Tuning a minibinder against a Phycisphaerae nucleotidyltransferase

The surface this binder covered was built around a short helix rich in leucine, isoleucine and glutamate, bordered by loops and strands. It belonged to a nucleotidyltransferase from Phycisphaerae, and the binder was a helical protein of 94 residues. Every structure and outcome here was computed, with no binding measurements behind it.

Target sequence: MVKQELTTRLRTAIEHSPYRPSIKSVAVFGSHLHGTAGPDSDIDVLIDFTPEATIGLLEFIEIQEQLTAALGRKVDLLTPQSLSKYFRNQVLHEAQPVYEA

Starting binder: NKEDEEDEELNKKIREKIEKVNRFFFENFFFEKDDEKADDIFEKMPAIITLSDLKKLGKRMADFRKNAKKFSLKEAKKLLEEVEDLLKILLSVQ

Backbone model:
Amino acid sequence: MVKQELTTRLRTAIEHSPYRPSIKSVAVFGSHLHGTAGPDSDIDVLIDFTPEATIGLLEFIEIQEQLTAALGRKVDLLTPQSLSKYFRNQVLHEAQPVYEA
Amino acid sequence: NKEDEEDEELNKKIREKIEKVNRFFFENFFFEKDDEKADDIFEKMPAIITLSDLKKLGKRMADFRKNAKKFSLKEAKKLLEEVEDLLKILLSVQ
């Protein structure tokens, strides 16, 4: 289970983001999900956008930087489409939801 | 003067190339509804550029879009070269 402190900070950052209208859902996966993360581990965040969103690479990077600033830890932002197909279904199944539009 | 006009034209060119890159990702990568097409693009990309390197270049492109004046002429010319190289890669995997 992901720590409550982390999920609260992440949800708050999403709720105050100028990109919130484009964001359908956000979840955490990886080492923070399984409790194996060290204090310096990157935070793996899965983000899904609405069908109406107009998010390109630069907007995606801006969201990643905003989340990193809010959490005080490096956020590694990914979409379902950017996940390796060999891990995608497992990640989608295991990821812990943090924000739903 | 002529050098000011050339710098303005350089910045305009960089912005146009950045916009083409940004549109490619909007249209073909993050929102591609055809899962088979998205998987095909994703499989080809890592052989040419890592996601980490793509994000680093994307950060520089975002910084330039926000405030081009922070880039020296040398930095702007190097950015243009890298953006043009990225655009060639993107068109090759399309």
């Amino acid at each position: 289970m992901v720590k409550q402190e982390l999920t609260t900070r992440l949800r708050t950052a999403i709720e105050h983001s100028p990109y919130r209208p484009s964001i359908k859902s956000v979840a955490v996966f990886g080492s923070h999900l399984h409790g194996t993360a060290g204090p310096d581990s990157d935070i793996d965040v899965l983000i899904d956008f609405t069908p109406e969103a107009t998010i390109g690479l630069l907007e995606f990077i801006e969201i990643q930087e905003q989340l990193t600033a809010a959490l005080g830890r490096k956020v590694d932002l990914l979409t379902p489409q950017s996940l390796s197909k060999y891990f995608r279904n497992q990640v989608l199944h295991e990821a812990q939801p943090v924000y739903e539009a | 003067n002529k050098e000011d006009e050339e710098d303005e034209e350089l910045n305009k060119k960089i912005r146009e190339k950045i916009e083409k890159v940004n549109r490619f990702f909007f249209e073909n990568f993050f929102f591609e509804k055809d899962d088979e097409k998205a998987d095909d693009i994703f499989e080809k990309m890592p052989a040419i550029i890592t996601l980490s390197d793509l994000k680093k270049l994307g950060k520089r492109m975002a910084d330039f879009r926000k405030n081009a004046k922070k880039f020296s002429l040398k930095e702007a010319k190097k950015l243009l070269e890298e953006v043009e190289d990225l655009l060639k890669i993107l068109l090759s995997v399309q």

Each mutant was made from, and compared with, the best binder so far, called the working design. All changes were to the binder; target residues are labelled as such.

Introduced together, Asp39Glu and Gly58Val gave much lower predicted affinity. Asp39, in helix 2, had formed a salt bridge with target Arg88, while Gly58, in helix 3, lay just against target Leu57, Leu58 and Ile61. Valine may have been too bulky there, but the mutant could not be placed reliably on the target.

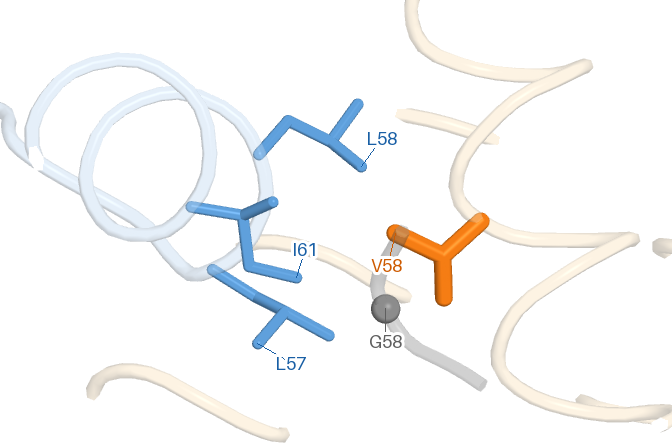
Gly58Val beside target Leu57, Leu58 and Ile61, with the old residue gray, the new orange and the target blue. Only one of the repeated predictions is pictured each time, with dashes for its possible hydrogen bonds; the description keeps to bonds found in a majority of the models.

Consider Lys55Phe, Lys59Ala and Met61Arg in helix 3, which greatly worsened modelled binding. Lys55 had paired with target Asp76 and hydrogen-bonded to target Gln64 and the Leu77 backbone, none of which a phenyl ring can do. Lys59 had rested on target Ile61 and Glu65, and Met61 on target Leu58. Again, no trustworthy binding arrangement emerged.

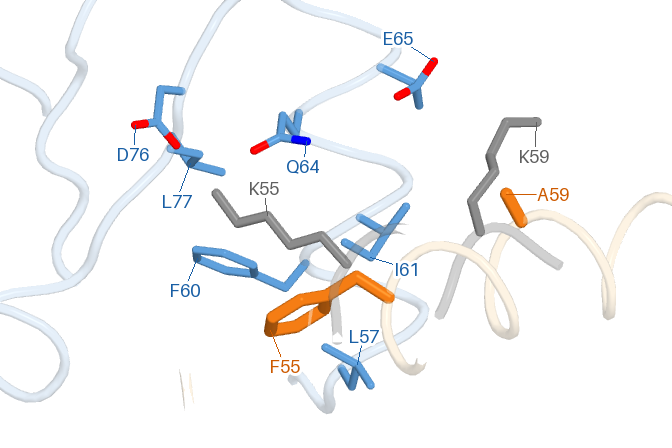
Lys55Phe and Lys59Ala, overlaid on the earlier pose, near target Ile61, Gln64, Glu65 and Asp76.

For the mutant with Lys20Glu, Phe29Leu and Phe30Leu in helix 1, predicted affinity stayed about level. Position 20 lay off the interface, and position 29 only grazed target Gln81. Leu30 lost target Leu57 but still covered Gly56, Phe60 and Thr79, so a ring seemed dispensable. The starting binder remained the working design.

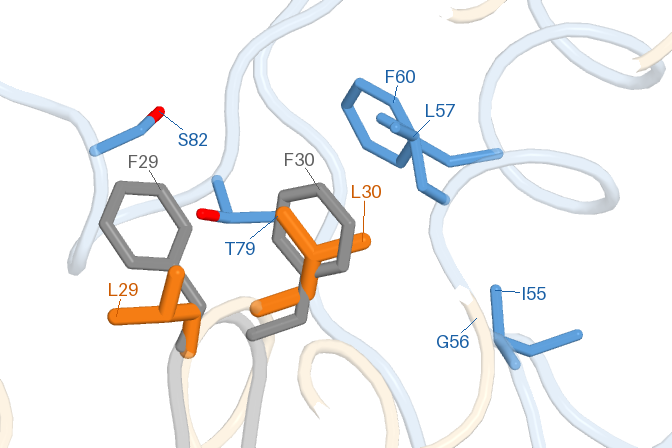
Phe30Leu and Phe29Leu near target Gly56, Leu57, Phe60 and Thr79.

Asp39Asn, Glu43Ala and Lys55Arg seemed highly unfavorable to computed binding. In helix 2, the salt bridge to target Arg88 became a hydrogen bond, and the one to target Lys85 vanished. Arg55 still reached target Asp76 and Leu77 but lost Ile61 and Gln64, suggesting that charge alone did not replace lysine's fit.

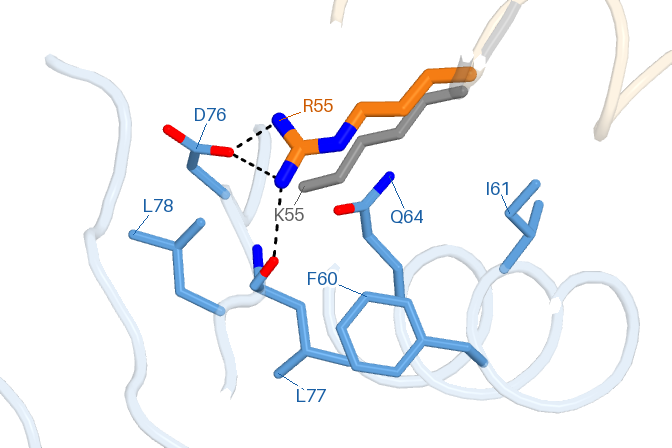
Lys55Arg among target Ile61, Gln64, Asp76 and Leu77.

For Asn22His with Ala62Val, the model expected binding to fall sharply. Asn22, in helix 1, had hydrogen-bonded to the backbone of target Leu57 and Leu58, capping the start of the target helix. Histidine kept only a bond to target Glu59. Val62, in helix 3, gained target Ile61 and Glu62, so the lost cap was the likelier cause.

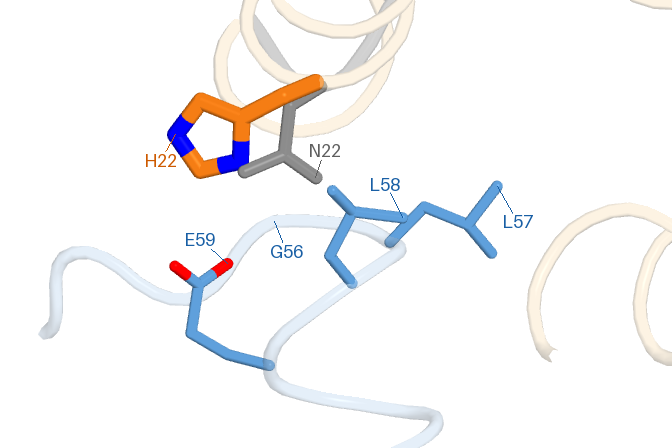
Asn22His beside target Gly56, Leu57, Leu58 and Glu59.

Computed for Asn22Gln, Phe31Tyr and Phe42Thr: weaker binding. Glutamine preserved the cap, and Tyr31, in the loop after helix 1, added hydrogen bonds to the target backbone from Ala53 to Ile55. Thr42, in helix 2, traded packing against target Ser82 for a bond to the target Gln81 backbone. The new bonds perhaps failed to repay the lost ring.

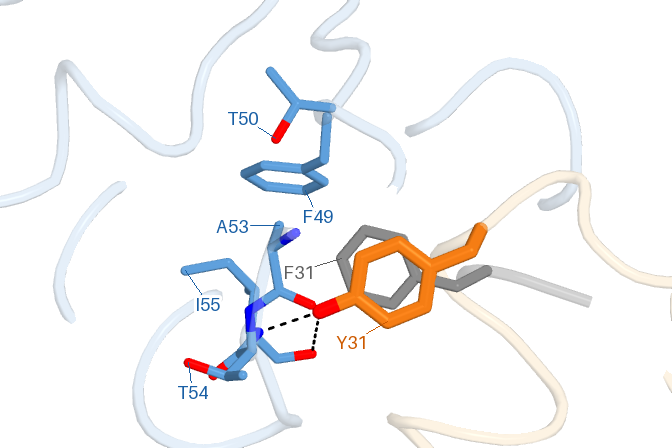
Phe31Tyr near target Phe49, Ala53, Thr54 and Ile55.

Phe26Ser with Lys55Arg lowered predicted affinity. Phe26, in helix 1, had leaned on target Thr54, which the small serine scarcely reached. Arg55 this time held only the target Leu77 backbone, another sign that arginine fitted this site less well.

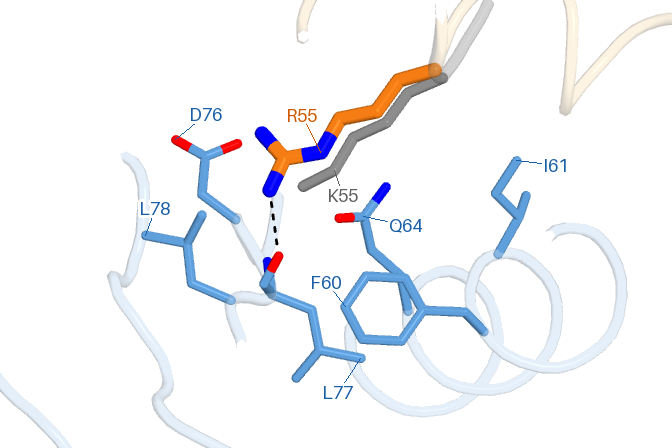
Lys55Arg with target Gln64, Asp76 and Leu77.

Next came Glu43Trp and Lys59Tyr, which worsened modelled binding. Trp43 lay against target Lys85 and Tyr86 but could form no salt bridge. Tyr59 kept the lysine's packing and added hydrogen bonds to target Gln64 and Glu65, while binder Ala62 lost target Leu58. Charged side chains may have suited these charged neighbors better.

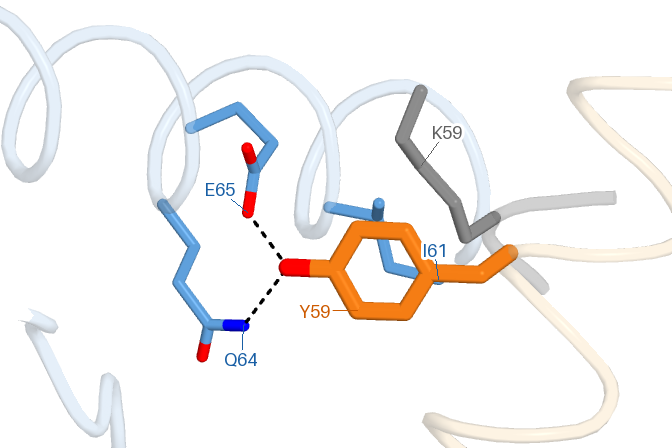
Lys59Tyr beside target Ile61, Gln64 and Glu65.

With Phe26Asn, Phe29Leu and Asp39Ala, predicted affinity rose. Asn26 kept target Thr54 and added both packing and a backbone hydrogen bond at target Ile55, a natural role for an amide facing a loop. Leu29 stayed peripheral. Ala39 gave up the salt bridge to target Arg88, while binder Asp35 gained a bond to target Gln81. All three changes entered the working design.

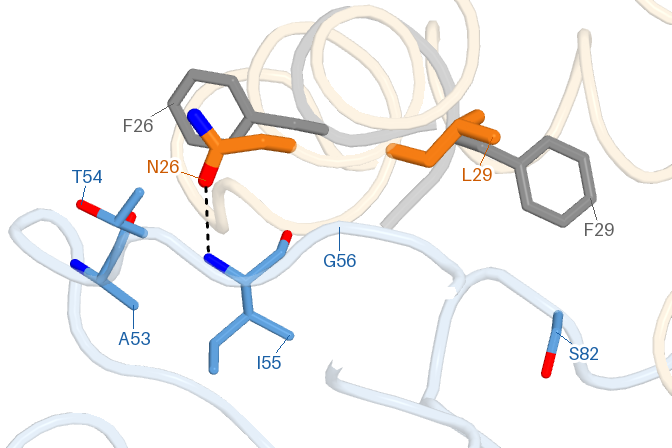
Phe26Asn and Phe29Leu near target Thr54, Ile55 and Ser82.

Phe25Arg with Glu43Asp appeared very unfavorable to computed binding. Phe25, in helix 1, had covered target Gly56 and Leu57, a nonpolar patch ill suited to a charge. Arginine left that patch, the shorter Asp43 made no lasting contact, and the whole binder shifted.

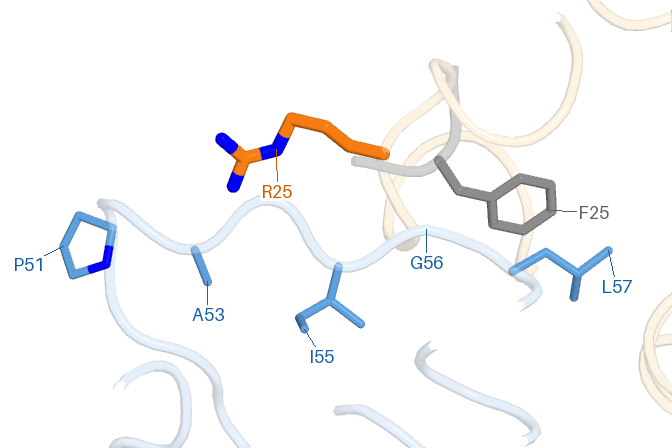
Phe25Arg near target Pro51, Ala53, Gly56 and Leu57.

For Phe30Leu with Ala62Leu, the model expected binding to rise. Leu62 extended from target Leu58 to Ile61 and Glu62, covering more of the helix. Leu30 exchanged the ring's broad packing for a backbone bond to target Gln81, and binder Phe31 took over target Gly56 and Phe60. Since Phe30Leu had appeared in a neutral mutant, Leu62 was the likelier source of the gain. Both were kept.

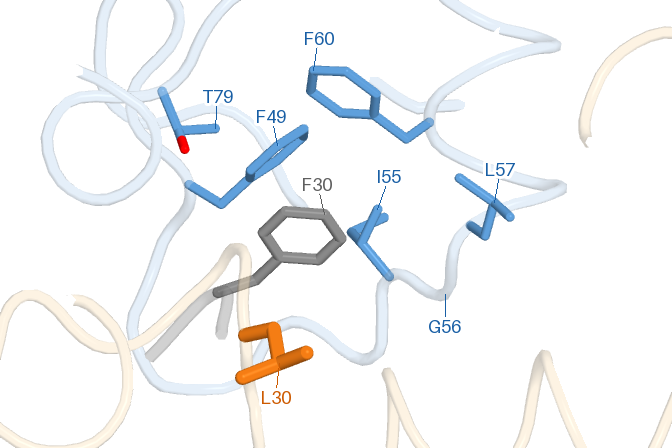
Phe30Leu near target Phe49, Ile55, Gly56 and Phe60.

Computed for Leu30Val, Phe42Tyr and Lys66Glu: weaker binding. Val30 lost contact with the target, whereas Tyr42 kept its packing and added a hydrogen bond to target Thr79. In helix 3, Glu66 replaced a salt bridge to target Glu62 with a probably repulsive pair of acids, and binder Arg65 lost its bridge to target Glu59.

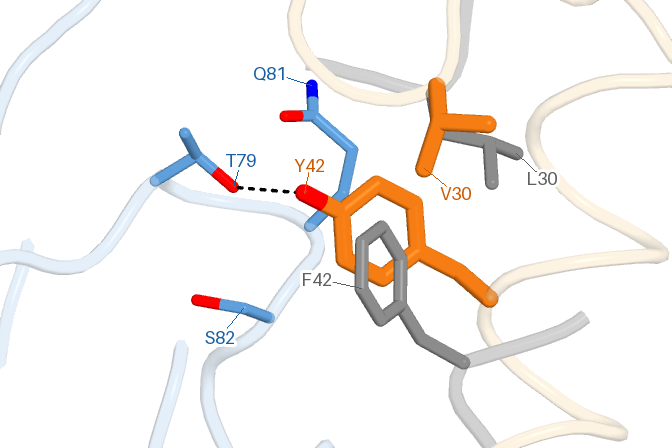
Phe42Tyr and Leu30Val near target Thr79, Gln81 and Ser82.

Ile18Val with Ile48Phe left predicted affinity about the same. The shorter Val18, in helix 1, drew back from target Leu58, and position 48, in helix 2, remained off the interface. Neither was adopted.

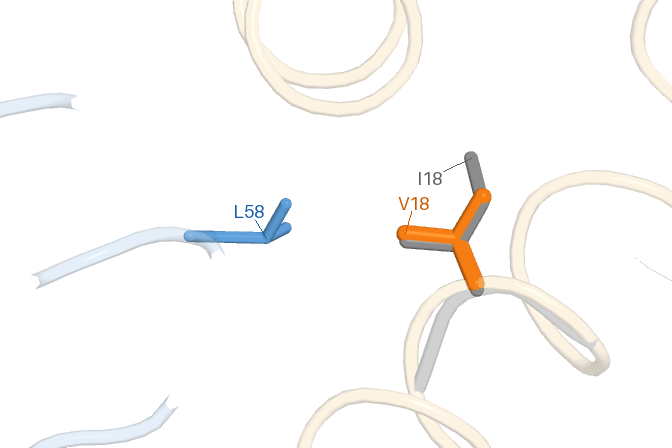
Ile18Val beside target Leu58.

Take Asp34Ser and Leu62Ile, which worsened modelled binding. Ser34, in the loop, gained a hydrogen bond to target Gln81, and Ile62 touched the same residues as leucine. However, binder Lys55 and Lys59 lost target Ile61, and binder Arg65 lost its salt bridge. Branching near the backbone may have unsettled helix 3, as the Val62 mutant had shown similar losses.

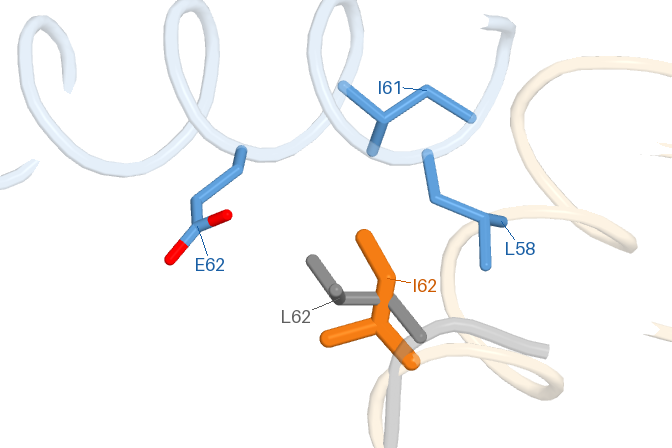
Leu62Ile against target Leu58, Ile61 and Glu62.

For the Leu54Tyr and Lys55Met mutant, predicted affinity fell steeply. Leu54, in helix 3, had nestled against target Leu57, which tyrosine merely brushed. Methionine mimicked lysine's hydrocarbon stem on target Ile61 but, lacking the amino group, lost all its polar partners.

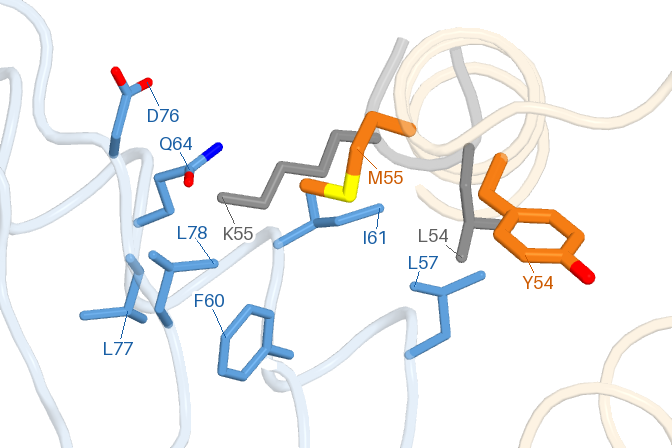
Lys55Met and Leu54Tyr near target Leu57, Ile61, Gln64 and Asp76.

Phe25Ile with Leu54Val proved highly unfavorable to computed binding. Both still touched target Leu57, but Ile25 no longer covered target Gly56, and binder Phe31 lost target Leu57. Being hydrophobic was apparently not enough here; size and shape seemed to matter too.

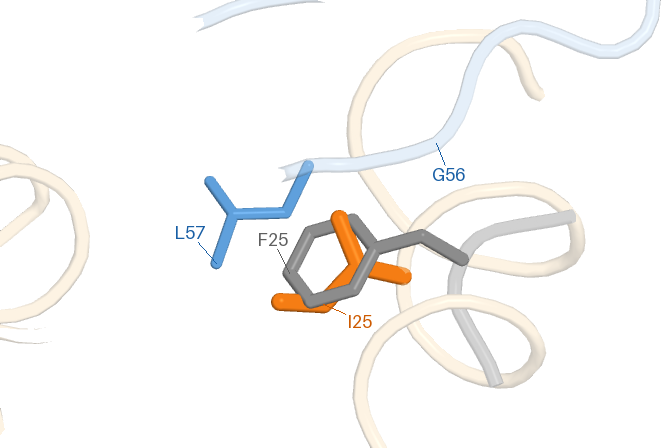
Phe25Ile beside target Gly56 and Leu57.

For Phe42Asp with Arg65Leu, the model expected a large fall in binding. Aspartate abandoned the ring's packing against target Gln81 and Ser82. Leu65, in helix 3, could not pair with target Glu59 and hardly reached target Leu58, which arginine's long stem had covered.

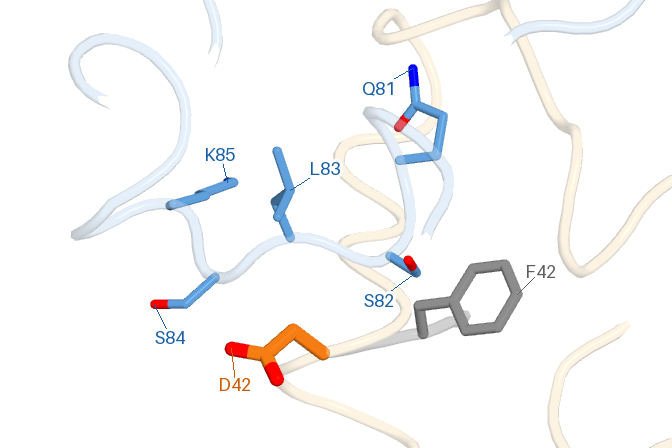
Phe42Asp near the target stretch from Gln81 to Lys85.

Computed for Phe31Val with Glu32Pro: tighter binding. Val31 touched only target Pro51 and Ala53, giving up the ring's extensive packing, and Pro32 lost glutamate's contacts from target Ala53 to Ile55. Meanwhile, binder Asn26 hydrogen-bonded to the backbone of target Ala53 and Ile55. Proline may have stiffened the binder's loop in a useful shape, though the contacts alone did not explain the gain. Both changes were kept.

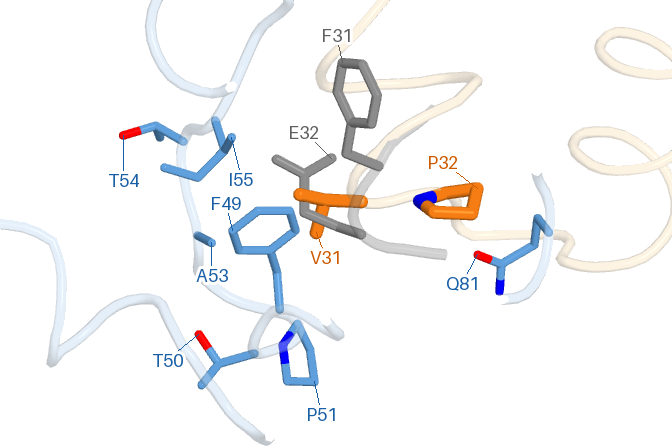
Phe31Val and Glu32Pro near target Pro51, Ala53, Thr54 and Ile55.

That mutant was the best overall, carrying Phe26Asn, Phe29Leu, Phe30Leu, Phe31Val, Glu32Pro, Asp39Ala and Ala62Leu. It was predicted to bind far better than the starting binder, with a confidently modelled interface.

Final binder: NKEDEEDEELNKKIREKIEKVNRFFNENLLVPKDDEKAADIFEKMPAIITLSDLKKLGKRMLDFRKNAKKFSLKEAKKLLEEVEDLLKILLSVQ

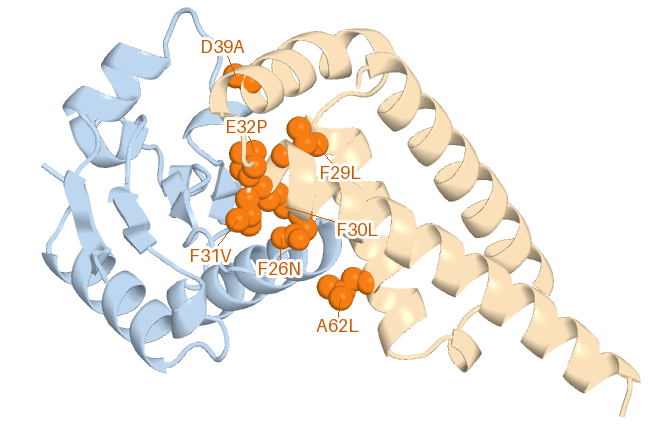
The final complex, with the target pale blue, the binder pale orange and the changed side chains as orange spheres.

Because changes always came in groups, lessons about single positions remained inferences. The predictions favored a nonpolar cover over target Gly56, Leu57, Leu58 and Ile61, supplied by binder Phe25, Leu54, Met61 and Leu62, with a small Gly58 among them. They also favored amides facing exposed target backbone, with Asn22 capping the helix and Asn26 holding the loop before it, next to a compact Leu30, Val31 and Pro32.

Around that core, the models preferred Lys55 for target Gln64, Asp76 and Leu77, and positive side chains at 59, 65 and 66 for target Glu65, Glu59 and Glu62. They kept Phe42 against target Gln81 and Ser82, and Glu43 reaching target Lys85 and Arg88. They disfavored mutants that replaced Lys55, Phe25 or Leu54, broke the cap, added bulk at 58, or set an acid against the target's glutamates.